# Reshaping an Antibody Interface on a Halobacterial Blue Copper Domain

The target is a blue (type 1) copper domain-containing protein from Halobacteria. The binder is an antibody Fv, a heavy-chain and a light-chain variable domain. Residues are numbered sequentially along each chain as shown, not by an antibody numbering scheme.

Target sequence: MDRRTVLRLSGVALAGGLAGCGGSESGDTPTATAQGNLVEMTDELVFEPAEITVSVGDTVTWENTGSVPHSVTAYEEKIPDGATYFASGGFDSESAARDAYPNEGSIGGGETYEHTFETAGEFQYFCIPHESQMKGTVVVE

Starting design: VH: EVQLVESGGGLVQPGGSLRLSCAASGFTLSDYFIHWVRQSPGKGLEWVARINVRDGKTRYADSVKGRFTISADTSKNTAYLQMNSLRAEDTAIYYCSRQDPSVGDGLDYWGQGTLVTVSS VL: DIQMTQSPILLSASVGDRVTITCRASQDIGNTLAWYQQRTNGSPRLLIYSASKLQSGVPSRFSGSRSGTDFTLTISSLQPEDIADYYCQQNNQGLITFGAGTKVEIK

Every structure and every verdict on binding in this document is computed; none is measured in an experiment.

## The site

The binder faces a surface built mostly from loops. At one edge lie the target's acidic Asp43 and Glu44, next to Leu45 on a strand. Beside them runs the loop Gly66 to Pro69. Across the site are Arg98 and Asp99 on a helix, followed by Tyr101 and Pro102, and the stretch from Pro129 to Gln133 completes the surface.

In the starting design, heavy-chain Phe33 packs on Leu45, Arg54 hydrogen-bonds to Ser67, and Lys57 forms a salt bridge with Glu44. The third heavy-chain loop (CDR-H3) lies along Val68, Pro69, Tyr101, His130 and Ser132. The light chain covers Arg98, Tyr101 and the stretch from Glu131 to Gln133. This design is the first parent; later steps are compared with the best design so far.

## Heavy-chain D55K/S102A

This step changes Asp55 in CDR-H2 to lysine and Ser102 in CDR-H3 to alanine. The predicted binding call for D55K/S102A against the target is a gain. Asp55 only grazes the target's acidic Asp43 and Glu44, whereas Lys55 packs on Asp43 and forms a salt bridge with it. Ala102 keeps what Ser102 has: packing on Pro69 and a hydrogen bond from its own backbone to Tyr101. The likely reason for the gain is the reversed charge at position 55, which now complements an acidic patch, though the two substitutions are not tested apart. The double variant becomes the parent.

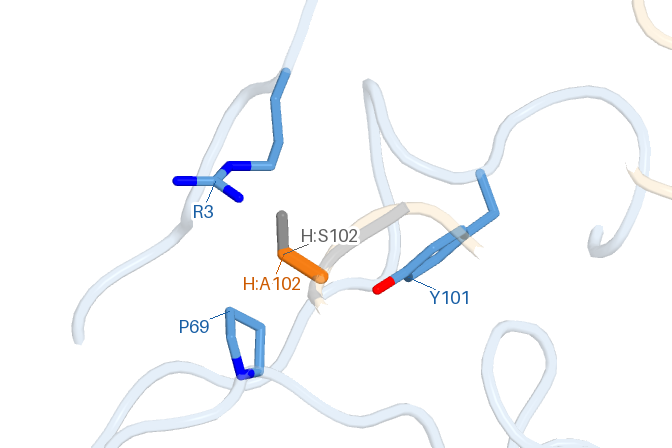
Heavy-chain S102A beside target residues Pro69 and Tyr101, with the old side chain in gray, the new one in orange and the target in blue. Dashes in these pictures mark polar contacts in a single prediction; the text counts only contacts that most of the models share.

## Light-chain S56W/N92S

Here Ser56 in CDR-L2 becomes tryptophan and Asn92 in CDR-L3 becomes serine. Relative to the parent, S56W/N92S makes the predicted interaction with the target much weaker. Neither residue explains this directly: position 56 has no steady contact before or after, and position 92 merely skims Ser132 in both designs. The losses appear at neighboring light-chain residues, where Asn31 no longer packs on Arg98, Lys53 drops its hydrogen bond to the backbone of Asp99, and Gln93 leaves Gln133. Tryptophan's bulk may disturb the light chain's fit, but the pair cannot be separated. The parent stays.

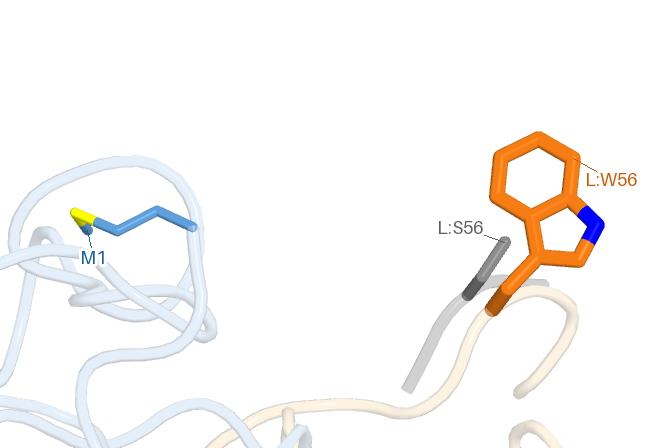
Light-chain S56W, drawn with target residue Met1.

## Heavy-chain P101T/D105I

Both substitutions fall in CDR-H3: Pro101 becomes threonine and Asp105 becomes isoleucine. For variant P101T/D105I, predicted affinity is greatly decreased relative to the parent. In the parent, Pro101 packs on Val68 and its backbone hydrogen-bonds to His130, while Asp105 lies at the margin near Pro129. The model cannot place the new side chains reliably, so their contacts cannot account for the result. Isoleucine does remove a negative charge and threonine a nonpolar ring, and either loss may contribute. The parent is retained.

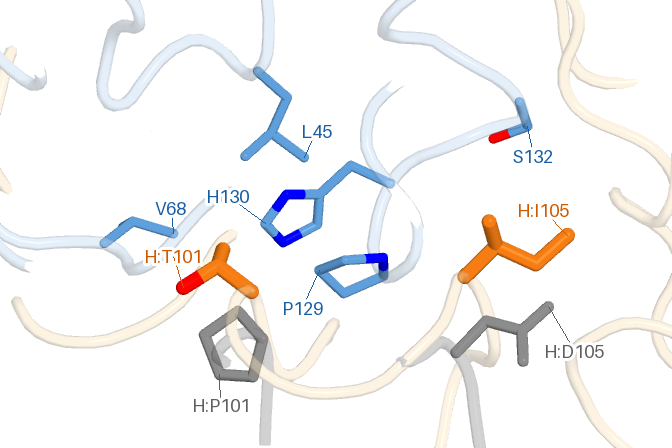
Heavy-chain P101T and D105I near target residues Val68, Pro129 and His130.

## Heavy-chain R54M/D105Y with light-chain T32V/K53R

This step replaces heavy-chain Arg54 with methionine and Asp105 with tyrosine, and light-chain Thr32 with valine and Lys53 with arginine. It is the combined variant whose binding is assessed here, and that binding is predicted to be far weaker than the parent's. Three of the original residues make clear contacts: Arg54 hydrogen-bonds to Ser67, Thr32 packs on Glu131 and Ser132, and the Lys53 side chain hydrogen-bonds to the backbone of Arg98, Asp99 and Tyr101. None of the replacements has a dependable modelled position. Methionine cannot replace arginine's charge, which may be part of the cost, but no single substitution can be blamed. The parent is unchanged.

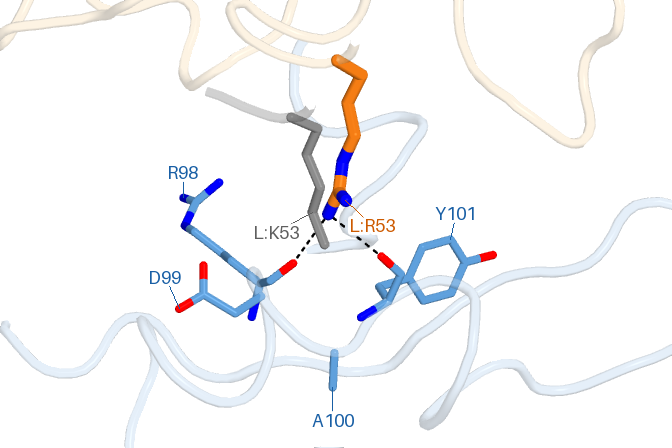
Light-chain K53R near target residues Arg98, Asp99 and Tyr101.

## Heavy-chain K57Y

Lys57, in CDR-H2 opposite the acidic edge, becomes tyrosine. Swapping in K57Y is predicted to leave the antibody a stronger binder of the target. Lys57 forms a salt bridge with Glu44; Tyr57 gives that up and packs on both Asp43 and Glu44. Light-chain Gly94 also gains a backbone hydrogen bond to Gln133. One inference is that a second lysine is dispensable here, since Lys55 already supplies positive charge to the acidic patch. K57Y joins the parent.

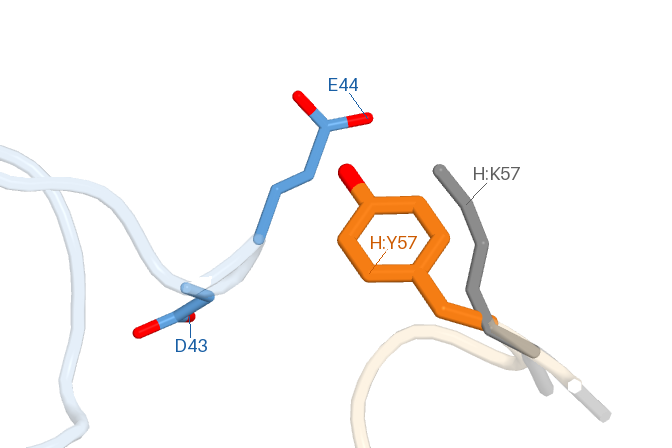
Heavy-chain K57Y facing target residues Asp43 and Glu44.

## Heavy-chain D105T

Asp105 in CDR-H3 becomes threonine, a polar but uncharged residue. The predicted binding call for D105T against the target is a loss, and a large one. The local change looks minor: Asp105 lightly touches Pro129 and Ser132, and Thr105 still touches Pro129. Farther away, Lys55 loses its salt bridge with Asp43 and light-chain Asn31 no longer packs on Arg98, although Tyr57 gains a hydrogen bond to Glu44. The negative charge at position 105 may matter in itself, but the contacts do not show how. The parent keeps Asp105.

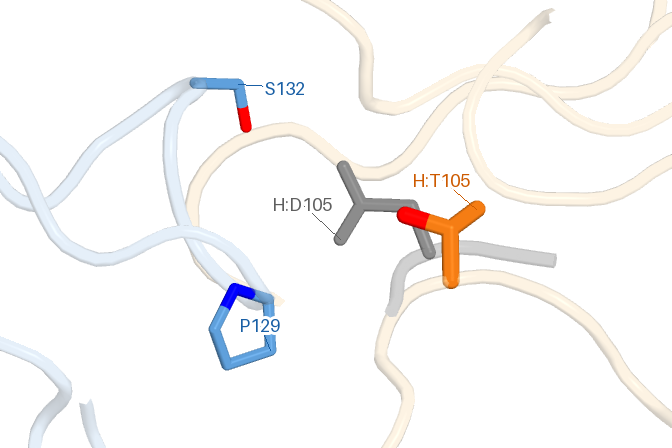
Heavy-chain D105T near target residues Pro129 and Ser132.

## Heavy-chain V103I with light-chain Q93D

Val103 in CDR-H3 becomes the slightly larger isoleucine, and light-chain Gln93 in CDR-L3 becomes aspartate. Relative to the parent, V103I/Q93D makes the predicted interaction neither clearly stronger nor clearly weaker. Ile103 packs on Pro102, which Val103 only brushes. Asp93 keeps the backbone-to-backbone hydrogen bond with Ser132 but loses Gln93's packing on Gln133. Heavy-chain Arg50 gains a hydrogen bond to Gln133 as light-chain Gly94 loses one. These gains and losses may roughly cancel. The pair is not carried forward.

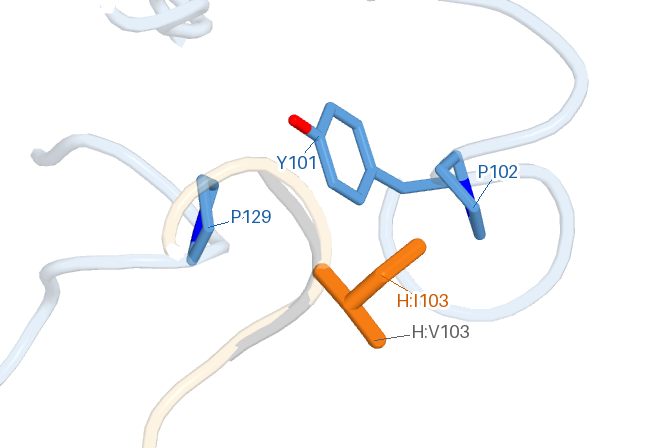
Heavy-chain V103I near target residues Tyr101, Pro102 and Pro129.

## Light-chain N91L

Asn91, in CDR-L3 against Ser132, becomes leucine. For variant N91L, predicted affinity is decreased relative to the parent. Asn91 both hydrogen-bonds to Ser132 and packs on it; Leu91 retains only a hydrogen bond from its backbone. Asn31 also stops packing on Arg98. In this setting, a nonpolar side chain probably cannot make up for the polar one it replaces. Asn91 remains in the parent.

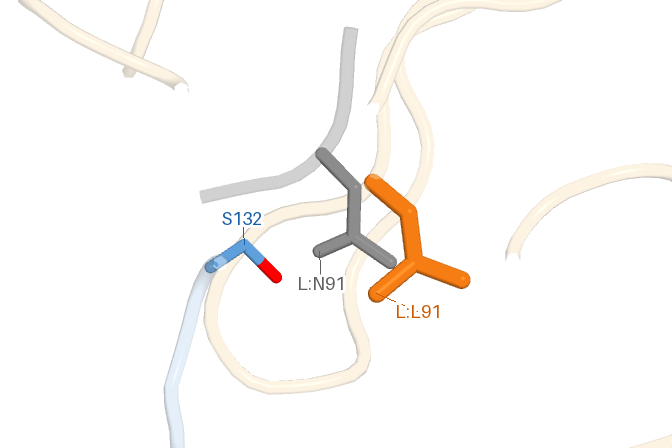
Light-chain N91L beside target residue Ser132.

## Heavy-chain R54K/R59Q with light-chain D28G/N31Q

Two CDR-H2 arginines change, Arg54 to lysine and Arg59 to glutamine, together with two CDR-L1 residues, Asp28 to glycine and Asn31 to glutamine. It is this combined variant whose binding is assessed, and that binding is predicted to be weaker than the parent's. Arg54 hydrogen-bonds to Ser67, but Lys54 only grazes it. Arg59 loses a marginal touch on Gln133, Asp28 has no steady contact to lose, and Gln31 keeps both the packing on Arg98 and the backbone hydrogen bond to Glu131. The lost hydrogen bond at position 54 is the clearest candidate cause, though not an isolated one. The parent stands.

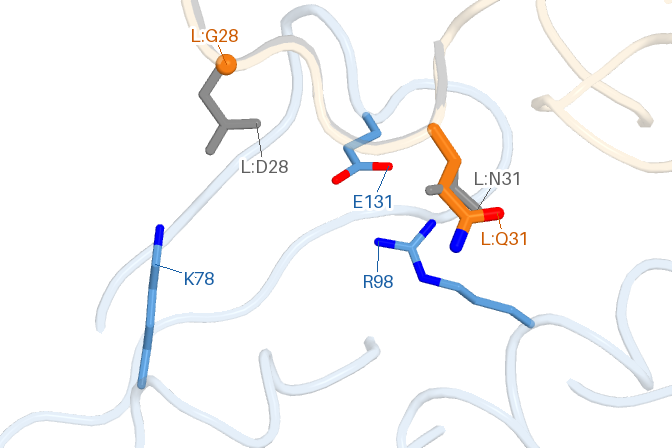
Light-chain N31Q and D28G near target residues Arg98 and Glu131.

## Heavy-chain G104P

Gly104, in CDR-H3 beside Pro129, becomes proline. Swapping in G104P is predicted to leave the antibody a much weaker binder of the target. Gly104 makes only slight contact with Pro129, so little direct contact is at stake, and the model gives no trustworthy placement for Pro104. Glycine has no side chain, and the added bulk may be poorly tolerated here. The parent keeps glycine.

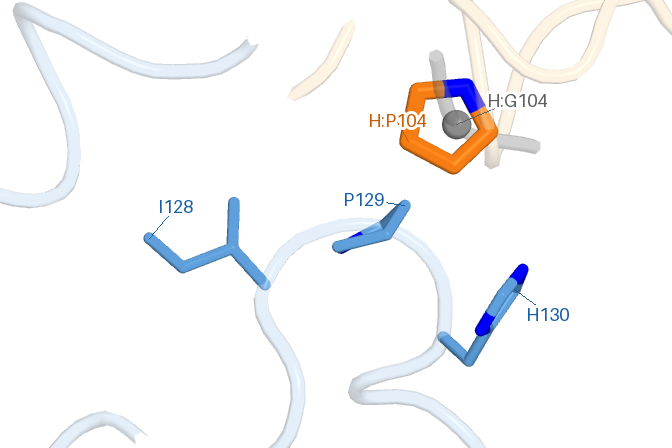
Heavy-chain G104P, laid onto the earlier design's pose, near target residues Pro129 and His130.

## Heavy-chain D105K

Asp105 becomes lysine, which reverses its charge. The predicted binding call for D105K against the target is a loss, again a large one. Asp105 has only light contact with Pro129 and Ser132, and Lys105 cannot be positioned with confidence. The result is consistent with a need for negative charge at this position, but the visible contacts do not explain its size. Asp105 stays.

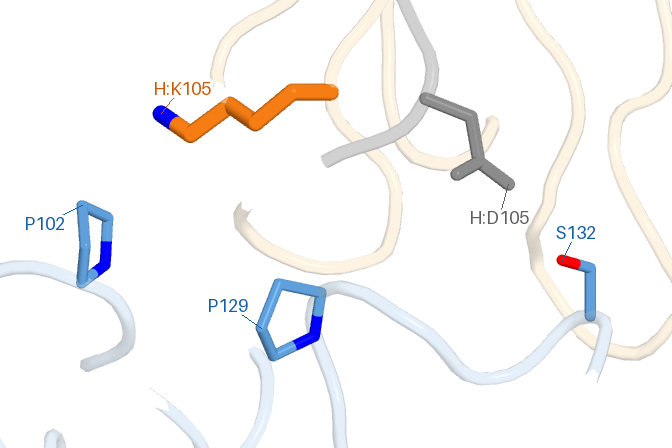
Heavy-chain D105K, laid onto the earlier design's pose, near target residues Pro102, Pro129 and Ser132.

## Heavy-chain Y57D

Tyr57 becomes aspartate, placing an acid near the target's own acids. Relative to the parent, Y57D makes the predicted interaction neither clearly stronger nor clearly weaker. Asp57 loses the packing on Asp43 and Glu44 and makes no steady contact. Lys55 shifts its salt bridge from Asp43 to Glu44, and light-chain Lys53 packs on Asp99. Lys55 may keep the acidic patch satisfied either way, which would make position 57 tolerant. Tyr57 remains in the parent.

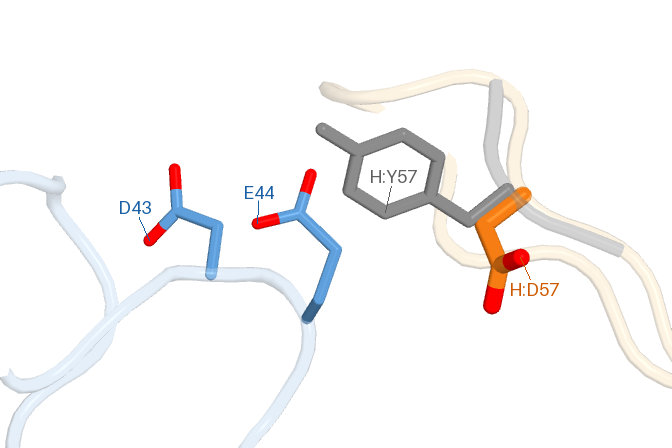
Heavy-chain Y57D near target residues Asp43 and Glu44.

## Heavy-chain L29F with light-chain N31Y/N91L/N92D

Heavy-chain Leu29 in CDR-H1 becomes phenylalanine, while light-chain Asn31 becomes tyrosine, Asn91 leucine and Asn92 aspartate. For this combined variant, predicted affinity is increased relative to the parent. Tyr31 preserves the packing on Arg98 and the backbone hydrogen bond to Glu131. Leu91 packs on Ser132 but loses Asn91's hydrogen bond, Asp92 still only skims Ser132, and Phe29 has no steady contact. Gly94's backbone hydrogen bond moves from Gln133 to Ser132, and Gln93 no longer packs on Gln133. Light-chain Arg66 also no longer sits close to the like-charged Arg98, a relief that may help. N91L alone is unfavorable, so its effect appears to depend on its companions; none of the four earns the credit alone. All four enter the parent.

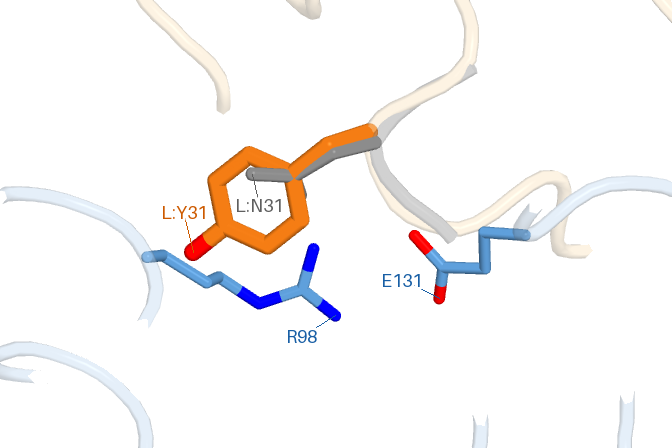
Light-chain N31Y near target residues Arg98 and Glu131.

## Light-chain K53H/G94L

Lys53 in CDR-L2 becomes histidine, and Gly94 in CDR-L3 becomes leucine. It is the K53H/G94L variant whose binding is assessed here, and that binding is predicted to be far weaker than the parent's. The Lys53 side chain hydrogen-bonds to the backbone of Arg98, Asp99 and Tyr101; His53 only grazes these residues. Leu94 packs on Gln133 but loses Gly94's backbone hydrogen bond to Ser132. Histidine's shorter side chain may be unable to do lysine's work, although the share due to G94L is unknown. The parent is kept.

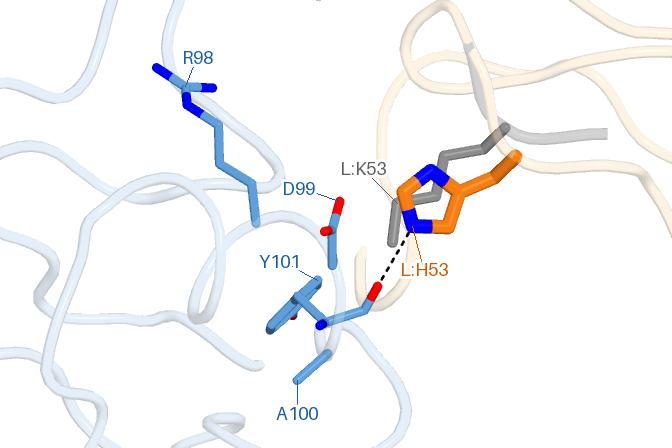
Light-chain K53H near target residues Arg98, Asp99 and Tyr101.

## Heavy-chain Y57V/G104Q with light-chain Q93K/G94D

Heavy-chain Tyr57 becomes valine and Gly104 glutamine; light-chain Gln93 becomes lysine and Gly94 aspartate. Swapping in these four substitutions is predicted to leave the antibody a much weaker binder of the target. Val57 only brushes Glu44, and Gln104 has no steady contact. Lys93 packs on Gln133 but loses the backbone-to-backbone hydrogen bond with Ser132, while Asp94's backbone bonds to Gln133 instead of Ser132. Leu91 gains a backbone hydrogen bond to Ser132, and Lys53 loses its bond to Asp99. Added bulk at position 104 may again be harmful, but the combination hides each contribution. The parent is unchanged.

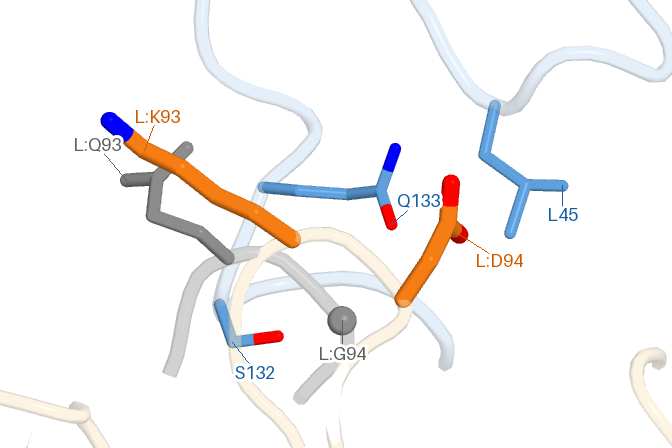
Light-chain Q93K and G94D near target residues Ser132 and Gln133.

## The final design

The best design overall is the parent that carries heavy-chain L29F, D55K, K57Y and S102A with light-chain N31Y, N91L and N92D. It is predicted to bind far more strongly than the starting design, and its modelled interface is confident.

Final design: VH: EVQLVESGGGLVQPGGSLRLSCAASGFTFSDYFIHWVRQSPGKGLEWVARINVRKGYTRYADSVKGRFTISADTSKNTAYLQMNSLRAEDTAIYYCSRQDPAVGDGLDYWGQGTLVTVSS VL: DIQMTQSPILLSASVGDRVTITCRASQDIGYTLAWYQQRTNGSPRLLIYSASKLQSGVPSRFSGSRSGTDFTLTISSLQPEDIADYYCQQLDQGLITFGAGTKVEIK

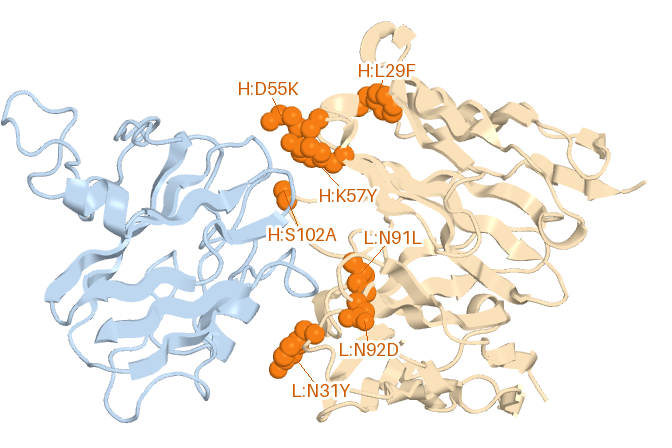
The whole final complex, with the target in pale blue, the binder in pale orange and the side chains that differ from the start as orange spheres.

## What this target wants from a binder

The predictions favor positive charge opposite the target's Asp43 and Glu44. Heavy-chain Lys55 fills that role, while position 57 accepts tyrosine or aspartate about equally well. Arginine at heavy-chain position 54 looks worth keeping for its hydrogen bond to Ser67, although it is replaced only in combinations.

In CDR-H3, the clearest advice is to keep Asp105: threonine and lysine are each strongly unfavorable alone, and isoleucine and tyrosine appear only in losing combinations. The contacts do not reveal why. Gly104 is also best left alone, since proline fails by itself. Pro101, which packs on Val68, merits caution, while a small alanine is compatible with position 102 beside Pro69.

On the light chain, the predictions favor a long lysine at position 53 to reach the backbone of Arg98, Asp99 and Tyr101; arginine and histidine there both occur in losing combinations. Tyrosine at position 31 suits the surface around Arg98 and Glu131 in the final design. Leucine at position 91 is unfavorable alone yet acceptable alongside the other changes, so it should be judged in context. Near Ser132 and Gln133, much of the binding comes from the binder's backbone, and substitutions at Gly94 warrant care because both appear in strongly unfavorable combinations.